Sequence variants of a nanobody against a plasmid maintenance system killer protein

The target is a bacterial plasmid maintenance system killer protein: MNIYTEDEALIELLEEGCTNDKRYKKLPKDVIKGYIKAYNHLRAATRIEDLFRVGSLHYERLKGNLKDLESVRCTGRWRLIFKSSAIDGSLIITEIELIEISNHYGD

The starting nanobody, numbered sequentially along its chain, is: QLQLVESGGGLVQAGGSLRLSCTASGSFHAMGWFRQGPGKEREFVAVITAESGSTYYVDSVKGRFTISRDNAKNTLYLQMNSLKSEDTAVYYCAAGESIGEDGYDYWGKGTRVTVSS

The predicted pose of the binder on its target:
């Protein structure tokens, strides 16, 4: 299973714990730690059901026009938005693409 | 002082094509198109992310509309093919830091698209 993103800021947060990207440079440290923790849970998952089993993640598929996307909680209202790909006809995850960290999804 | 300026709206026959443009004075993670038809609420049409170019569309336009962006020019495009009368609306460019619906902080004034039968 492969986790990837072309968003360098998300990579910097994982590798360095901070970034100068204007979206995230002022992110509270607890949110960054929550992101890294959520990322490690995604790395450990083999199947979609594994994400449901970690209650602190609050895994859900988004609704409406973003229904192909998924979220897990970093902390508070902050969520990691991603897209998983699975082997056709199974729930075995092959790839996860990280999209954004945002507090615009869980009012 | 970000400004979003739409262009390319007009009158087009059903089945035709139209390309909308939106020029931004800065760069954003999320840029997208919304539309408001007569007597309807504003609805999401499409969004693209700057970093990966990931795109998301409302179901009613999938396969007909293509969103794209030119990051060097800070310009967003919407190619609209196979237009239908229900596509008639004012189209708004929007930009922000999240692709979530309330993640758009800046909005253009809109450009009108009218699809005639």
């Amino acid at each position: 299973m492969n986790i990837y993103t072309e968003d360098e800021a998300l990579i910097e947060l994982l590798e360095e714990g901070c970034t100068n990207d204007k979206r995230y440079k002022k992110l509270p440290k607890d949110v960054i730690k929550g992101y890294i923790k959520a990322y490690n849970h995604l790395r450990a998952a083999t199947r979609i059901e594994d994400l449901f089993r970690v209650g602190s993640l609050h895994y859900e598929r988004l609704k409406g026009n973003l229904k192909d996307l998924e979220s897990v909680r970093c902390t508070g209202r902050w969520r990691l938005i991603f897209k998983s790909s699975a082997i056709d006809g199974s729930l075995i995850i092959t790839e996860i693409e990280l999209i954004e960290i945002s507090n615009h999804y869980g009012d | 002082q970000l400004q979003l300026v739409e262009s390319g709206g007009g009158l087009v026959q059903a089945g035709g094509s139209l390309r909308l443009s939106c020029t931004a004075s800065g760069s954003f993670h999320a840029m997208g198109w919304f539309r408001q038809g007569p007597g309807k609420e504003r609805e999401f049409v499409a969004v693209i992310t700057a970093e990966s170019g990931s795109t998301y569309y409302v179901d009613s336009v999938k396969g007909r509309f293509t969103i794209s962006r030119d990051n060097a020019k800070n310009t967003l495009y919407l190619q609209m093919n196979s237009l239908k009368s229900e596509d008639t609306a004012v189209y708004y460019c929007a930009a922000g830091e999240s692709i979530g619906e309330d993640g758009y902080d800046y909005w253009g004034k809109g450009t009108r698209v009218t699809v005639s039968s």

All structures and effects of sequence changes described here are computed predictions, not measurements.

What does p.Glu97Asp do in the binder's third hypervariable loop, CDR3, where Glu97 rests against target Arg23? Predicted affinity is higher, and the variant becomes the parent sequence for the next round. Asp97 keeps that contact and adds a salt bridge to target Lys22, probably because the shorter side chain places its charge better.

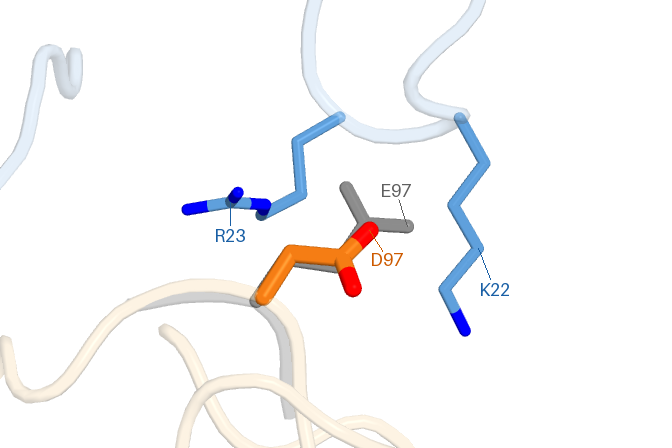
The p.Glu97Asp replacement, with the old side chain in gray, the new one in orange, and target Lys22 and Arg23 in blue. Only one of the repeated predictions is pictured each time, with dashes for its possible hydrogen bonds; the text goes by what most predictions agree on, which may be fewer bonds.

How does p.Glu101Tyr + p.Asp102His fare, given that binder Glu101 only grazes target His104, while Asp102 lies against it and forms backbone and side-chain hydrogen bonds? It scores far below the parent sequence, with no reliable binding pose. Losing the Asp102 contacts or two negative charges could be responsible.

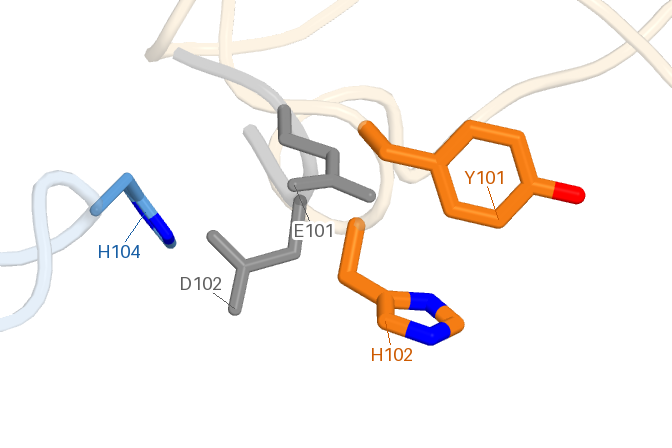
The p.Glu101Tyr + p.Asp102His variant laid onto the parent pose, beside target His104.

Binder Ser98 hydrogen bonds to target Glu100 and Ser102 and touches His104, while the backbone of binder Gly100 bonds to target Tyr105. What follows from p.Ser98Thr + p.Gly100Glu? The pair is predicted to weaken binding greatly, and the nanobody cannot be placed confidently. An added methyl group may crowd the hydrogen bonds, or the new charge may be unwelcome.

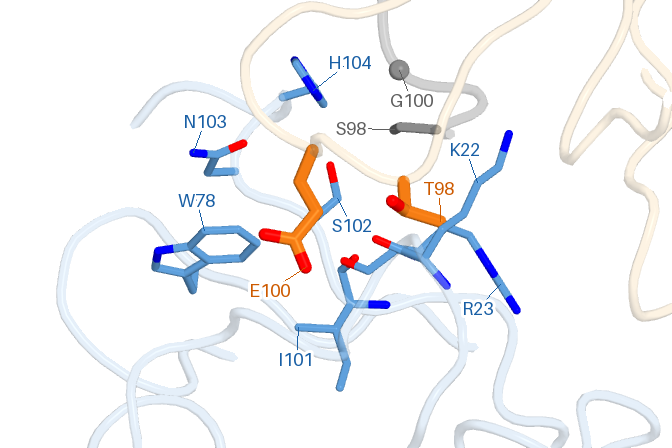
The p.Ser98Thr + p.Gly100Glu variant on the parent pose, with target residues including Arg23, Ser102 and His104.

At the end of CDR2, binder Tyr56 leans on target Leu66 and Leu69, while binder Asp97 meets target Lys22 and Arg23. What is the effect of p.Tyr56Phe + p.Asp97Asn? Predicted affinity is much lower, and the pose is uncertain. Neutral asparagine cannot keep the salt bridge, though the missing tyrosine hydroxyl may also matter.

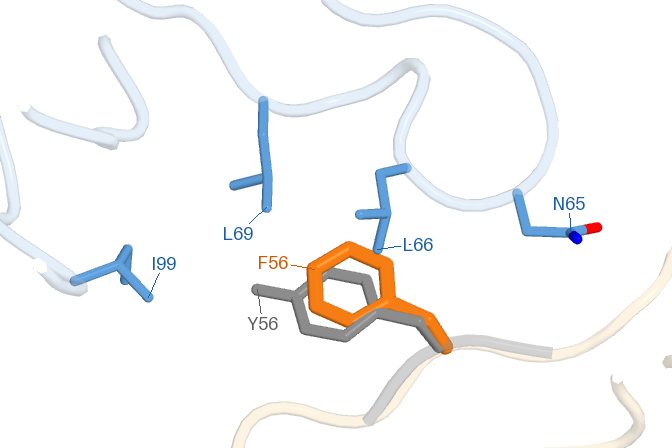
The p.Tyr56Phe replacement on the parent pose, near target Asn65, Leu66, Leu69 and Ile99.

What if p.Tyr56Leu alone changes the ring that touches those two target leucines? The modelled interface deteriorates sharply, leaving no dependable contacts to inspect. Leucine is nonpolar like its intended neighbours, so hydrophobicity alone seems insufficient here, and shape may count.

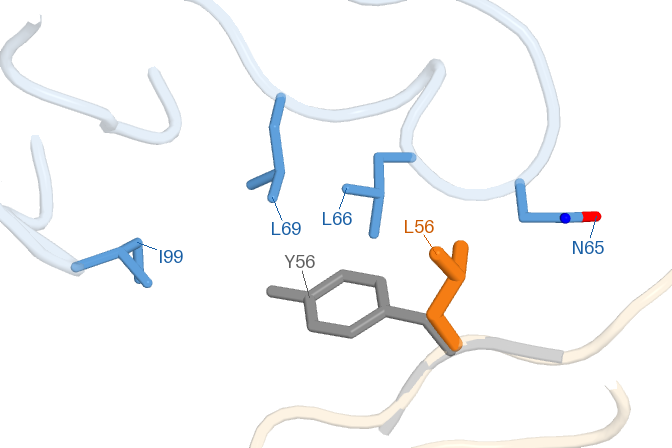
The p.Tyr56Leu replacement overlaid on the parent pose, with target Leu66 and Leu69 among its neighbours.

In CDR2, binder Glu51 forms a salt bridge with target Arg23 but also presses against the similarly charged Asp7. Does p.Glu51Asp help or hurt? It is expected to reduce affinity greatly, and no convincing pose emerges. The shorter acid may fall short of the arginine while still being repelled by Asp7.

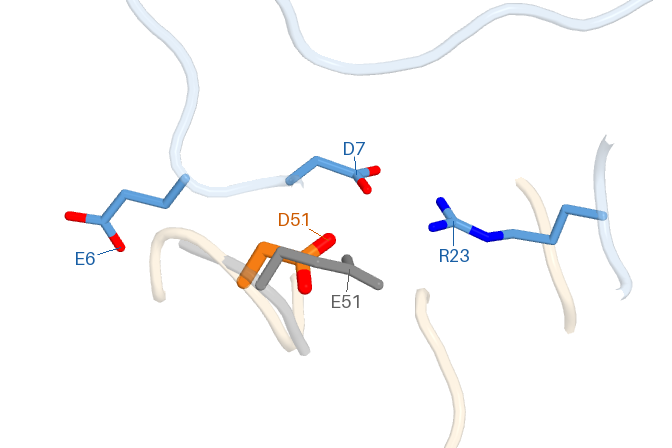
The p.Glu51Asp replacement with target Glu6, Asp7 and Arg23.

How does the binder respond to p.Asp102Tyr, which puts a ring in place of the acid that touches and hydrogen bonds to target His104? The variant scores far below the parent sequence and has no settled pose. With nothing else changed, this suggests that the small size or charge of Asp102 matters.

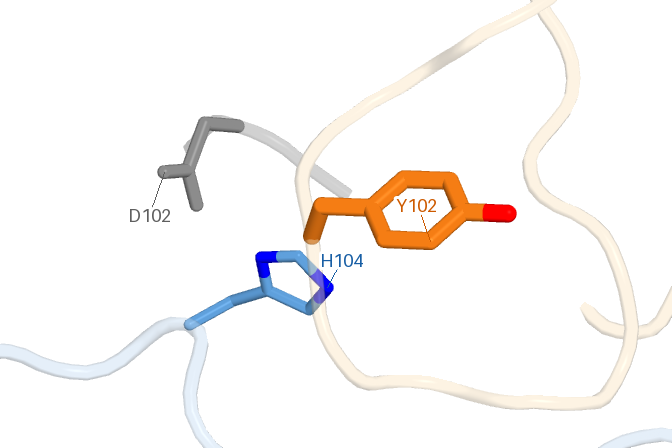
The p.Asp102Tyr replacement on the parent pose, next to target His104.

Binder Ile99 sits against target Leu66 and makes a backbone hydrogen bond to target Glu100, whereas binder Gly103 hardly reaches target His104. What comes of p.Ile99Arg + p.Gly103Asn? Much weaker binding is predicted, without a trustworthy pose. Arginine may suit the nonpolar contact poorly, or the loop may need glycine's flexibility; this round cannot separate the two.

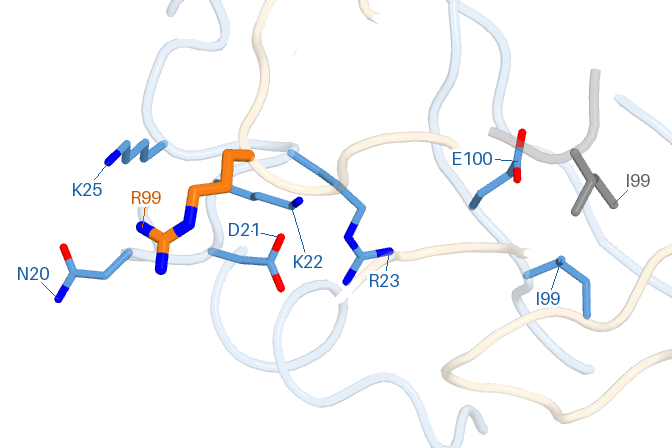
The p.Ile99Arg replacement on the parent pose, with target residues including Lys22, Arg23 and Glu100.

Binder Gly100 contacts target Tyr105 through a backbone hydrogen bond. What happens when p.Gly100His gives it a side chain? The modelled interface improves greatly, and this becomes the parent sequence. His100 keeps the bond, nestles against target His104 and Tyr105, and hydrogen bonds to the His104 backbone. These gains apparently outweigh the contacts with His104 that binder Ser98 and Asp102 give up.

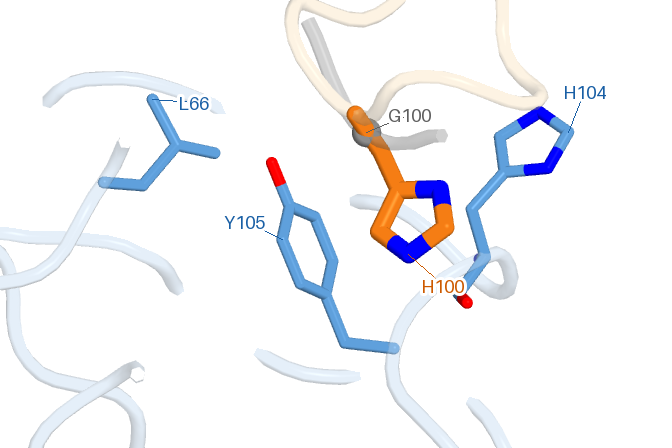
The p.Gly100His replacement with target Leu66, His104 and Tyr105.

With binder Asp102 now only brushing target His104, what does p.Asp102Ile do? Predicted affinity is far lower, and the binder's placement is unresolved. Direct contacts do not explain this, although aspartate might support the loop's shape or suit an exposed position better.

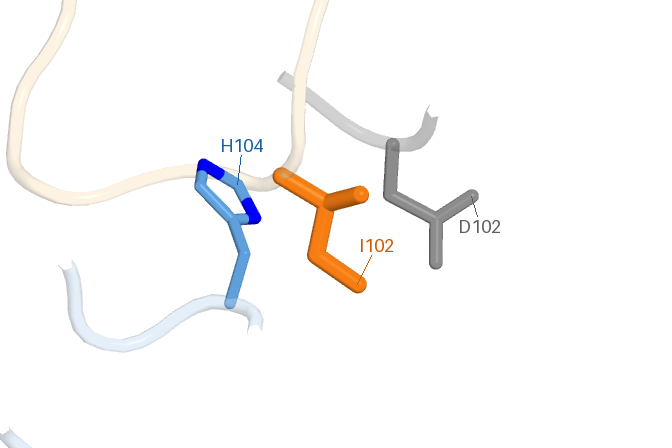
The p.Asp102Ile replacement laid onto the parent pose, near target His104.

And what of p.Ile99Glu, at the binder residue whose side chain meets target Leu66 and whose backbone bonds to target Glu100? It is predicted to weaken binding severely, again without a reliable pose. A charged group would be a poor partner for leucine, a reading that also fits the earlier variant containing Arg99.

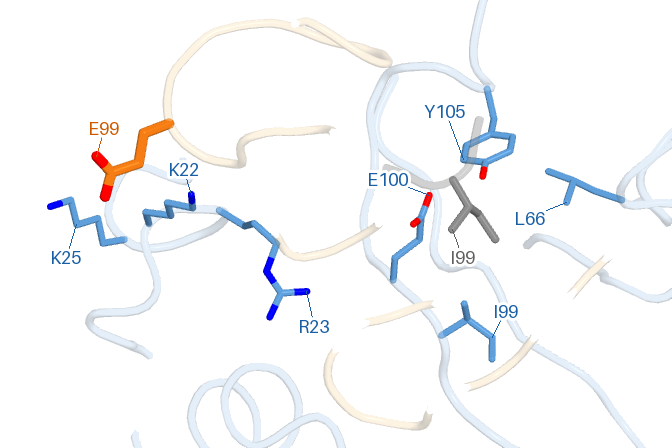
The p.Ile99Glu replacement on the parent pose, with target residues including Leu66, Glu100 and Tyr105.

Binder His100 both touches and hydrogen bonds to target His104 and Tyr105. Where does p.His100Leu rank? It scores below the parent sequence. Leu100 still lies against both residues but loses both hydrogen bonds. Binder Lys62 gains a salt bridge to target Asp68 and binder Asp102 regains contact with target His104, yet these apparently do not compensate.

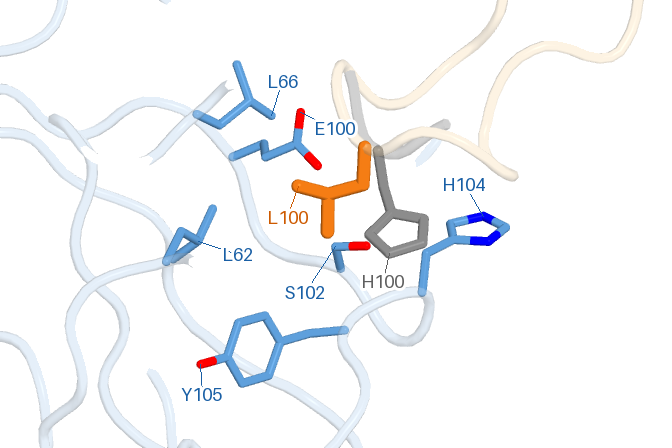
The p.His100Leu replacement among target residues including His104 and Tyr105.

In CDR1, binder His29 rests on target Arg23 and hydrogen bonds to it and to target Glu100. What results from p.His29Leu + p.His100Leu, which also changes the histidine facing target His104 and Tyr105? The modelled interface deteriorates badly, and no pose is credible. The drop is larger than with p.His100Leu alone, suggesting that the polar contacts of His29 matter.

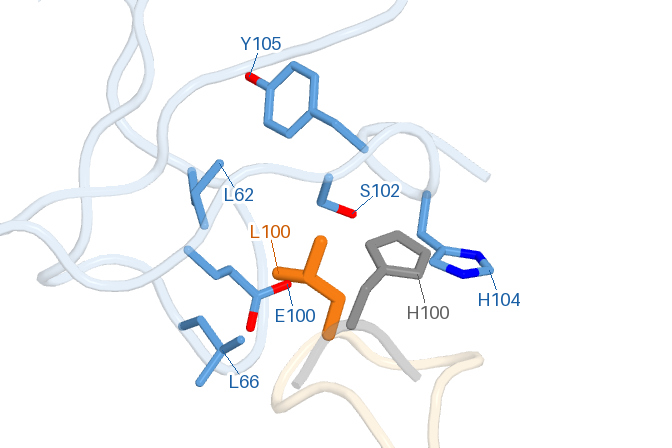
The p.His100Leu part of the pair, with target residues including Glu100, His104 and Tyr105.

What is the balance when p.Glu51Ser removes the binder charge that lies near target Asp7 and pairs with target Arg23? The replacement is expected to reduce affinity substantially. Ser51 still touches Asp7, but both the repulsion and the salt bridge are gone. Together with the aspartate result, this implies that an acid long enough to reach Arg23 is worth the nearby repulsion.

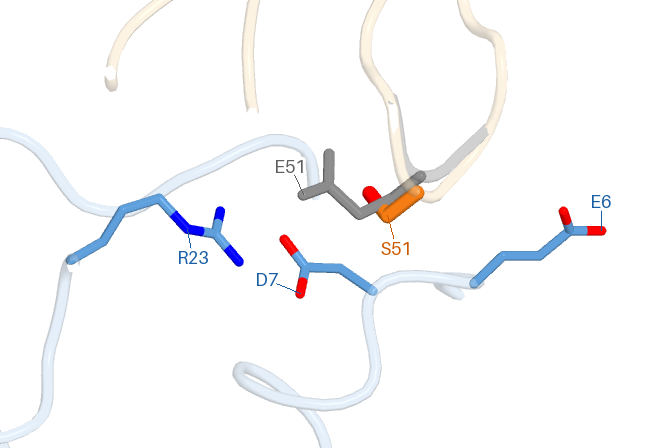
The p.Glu51Ser replacement beside target Glu6, Asp7 and Arg23.

How does p.His100Tyr compare, offering a different ring where the binder's histidine engages target His104 and Tyr105? Predicted affinity is much lower. Tyr100 touches both and also reaches target Leu62, Ile81 and Ser102, but makes neither of histidine's hydrogen bonds. Broader contact seems a poor substitute for a close polar fit.

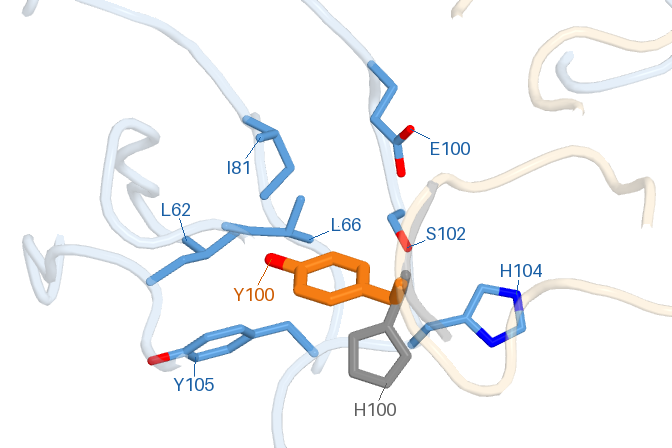
The p.His100Tyr replacement with target residues including Leu62, Ile81, His104 and Tyr105.

Binder Phe28 in CDR1 scarcely meets target Lys22, and binder Tyr56 lies on target Leu66 and Leu69. What does p.Phe28Met + p.Tyr56Val bring? The pair is expected to enhance affinity, and both replacements enter the parent sequence. Met28 remains peripheral and Val56 keeps both leucine contacts. Elsewhere, binder Ser52 gains a hydrogen bond to the backbone of target Glu6, and binder Lys62 a salt bridge to target Asp68. Compact, beta-branched valine may fit where leucine does not, but neither replacement can be credited separately.

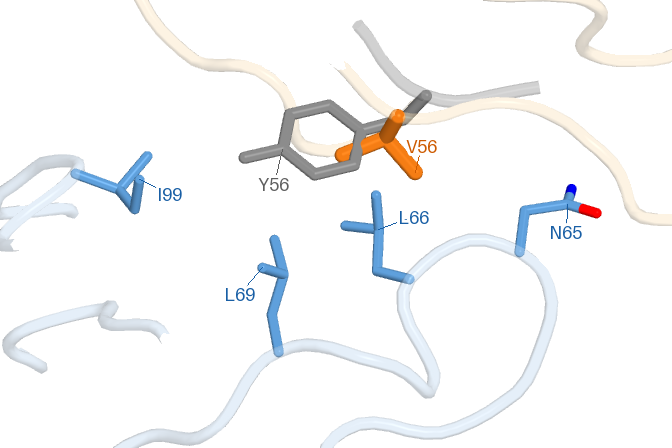
The p.Tyr56Val replacement with target Asn65, Leu66, Leu69 and Ile99.

In this parent sequence, binder Asp97 touches target Arg23 without its earlier salt bridge, and His100 still engages target His104 and Tyr105. How does p.Asp97Trp + p.His100Asn fare? It scores far below the parent sequence. Trp97 lies against target Lys22 and Arg23, and Asn100 keeps the same kinds of contact as histidine, so lost contacts do not explain the drop. Trading an acid for a bulky ring beside two basic residues is one possible cause.

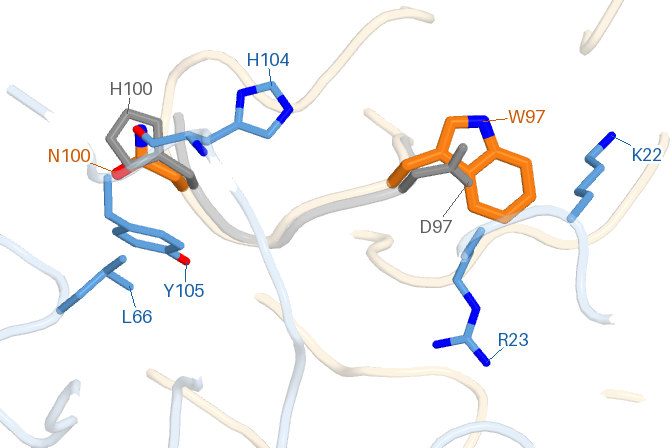
The p.Asp97Trp + p.His100Asn pair with target Lys22, Arg23, Leu66, His104 and Tyr105.

The best design overall carries p.Phe28Met + p.Tyr56Val + p.Glu97Asp + p.Gly100His, scores far above the starting nanobody and has a confidently modelled interface: QLQLVESGGGLVQAGGSLRLSCTASGSMHAMGWFRQGPGKEREFVAVITAESGSTVYVDSVKGRFTISRDNAKNTLYLQMNSLKSEDTAVYYCAAGDSIHEDGYDYWGKGTRVTVSS

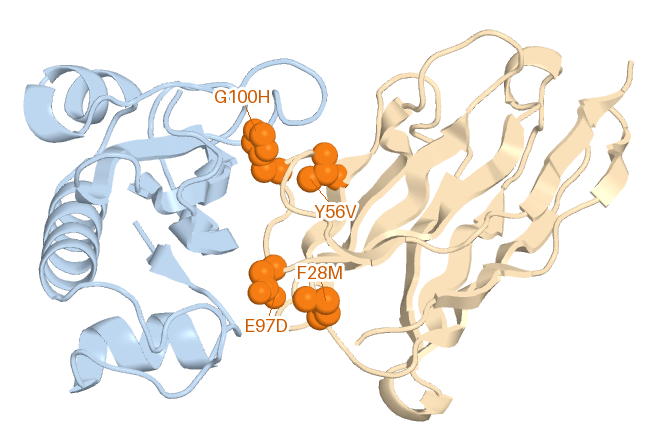
The whole final complex, with the target in pale blue, the binder in pale orange and the side chains that differ from the start as orange spheres.

The predictions favor a binder that surrounds target Arg23 with polar partners: histidine at 29 for hydrogen bonds, a full-length glutamate at 51 for the salt bridge, and a short acid at 97. Against target His104 and Tyr105 they favor histidine at binder position 100, which combines packing with hydrogen bonding. Target Leu66 appears to want nonpolar cover, supplied by binder Ile99 and by Val56, which also reaches target Leu69 but is tested only alongside Met28. Binder Ser98, bonded to target Glu100, and Asp102, despite its slight contact, are best retained.

The changes to avoid in the binder, by the same predictions, are a charge at 99, a shorter or neutral residue at 51, leucine at 56, bulky residues at 102, and side chains at 100 that give up hydrogen bonds for packing alone.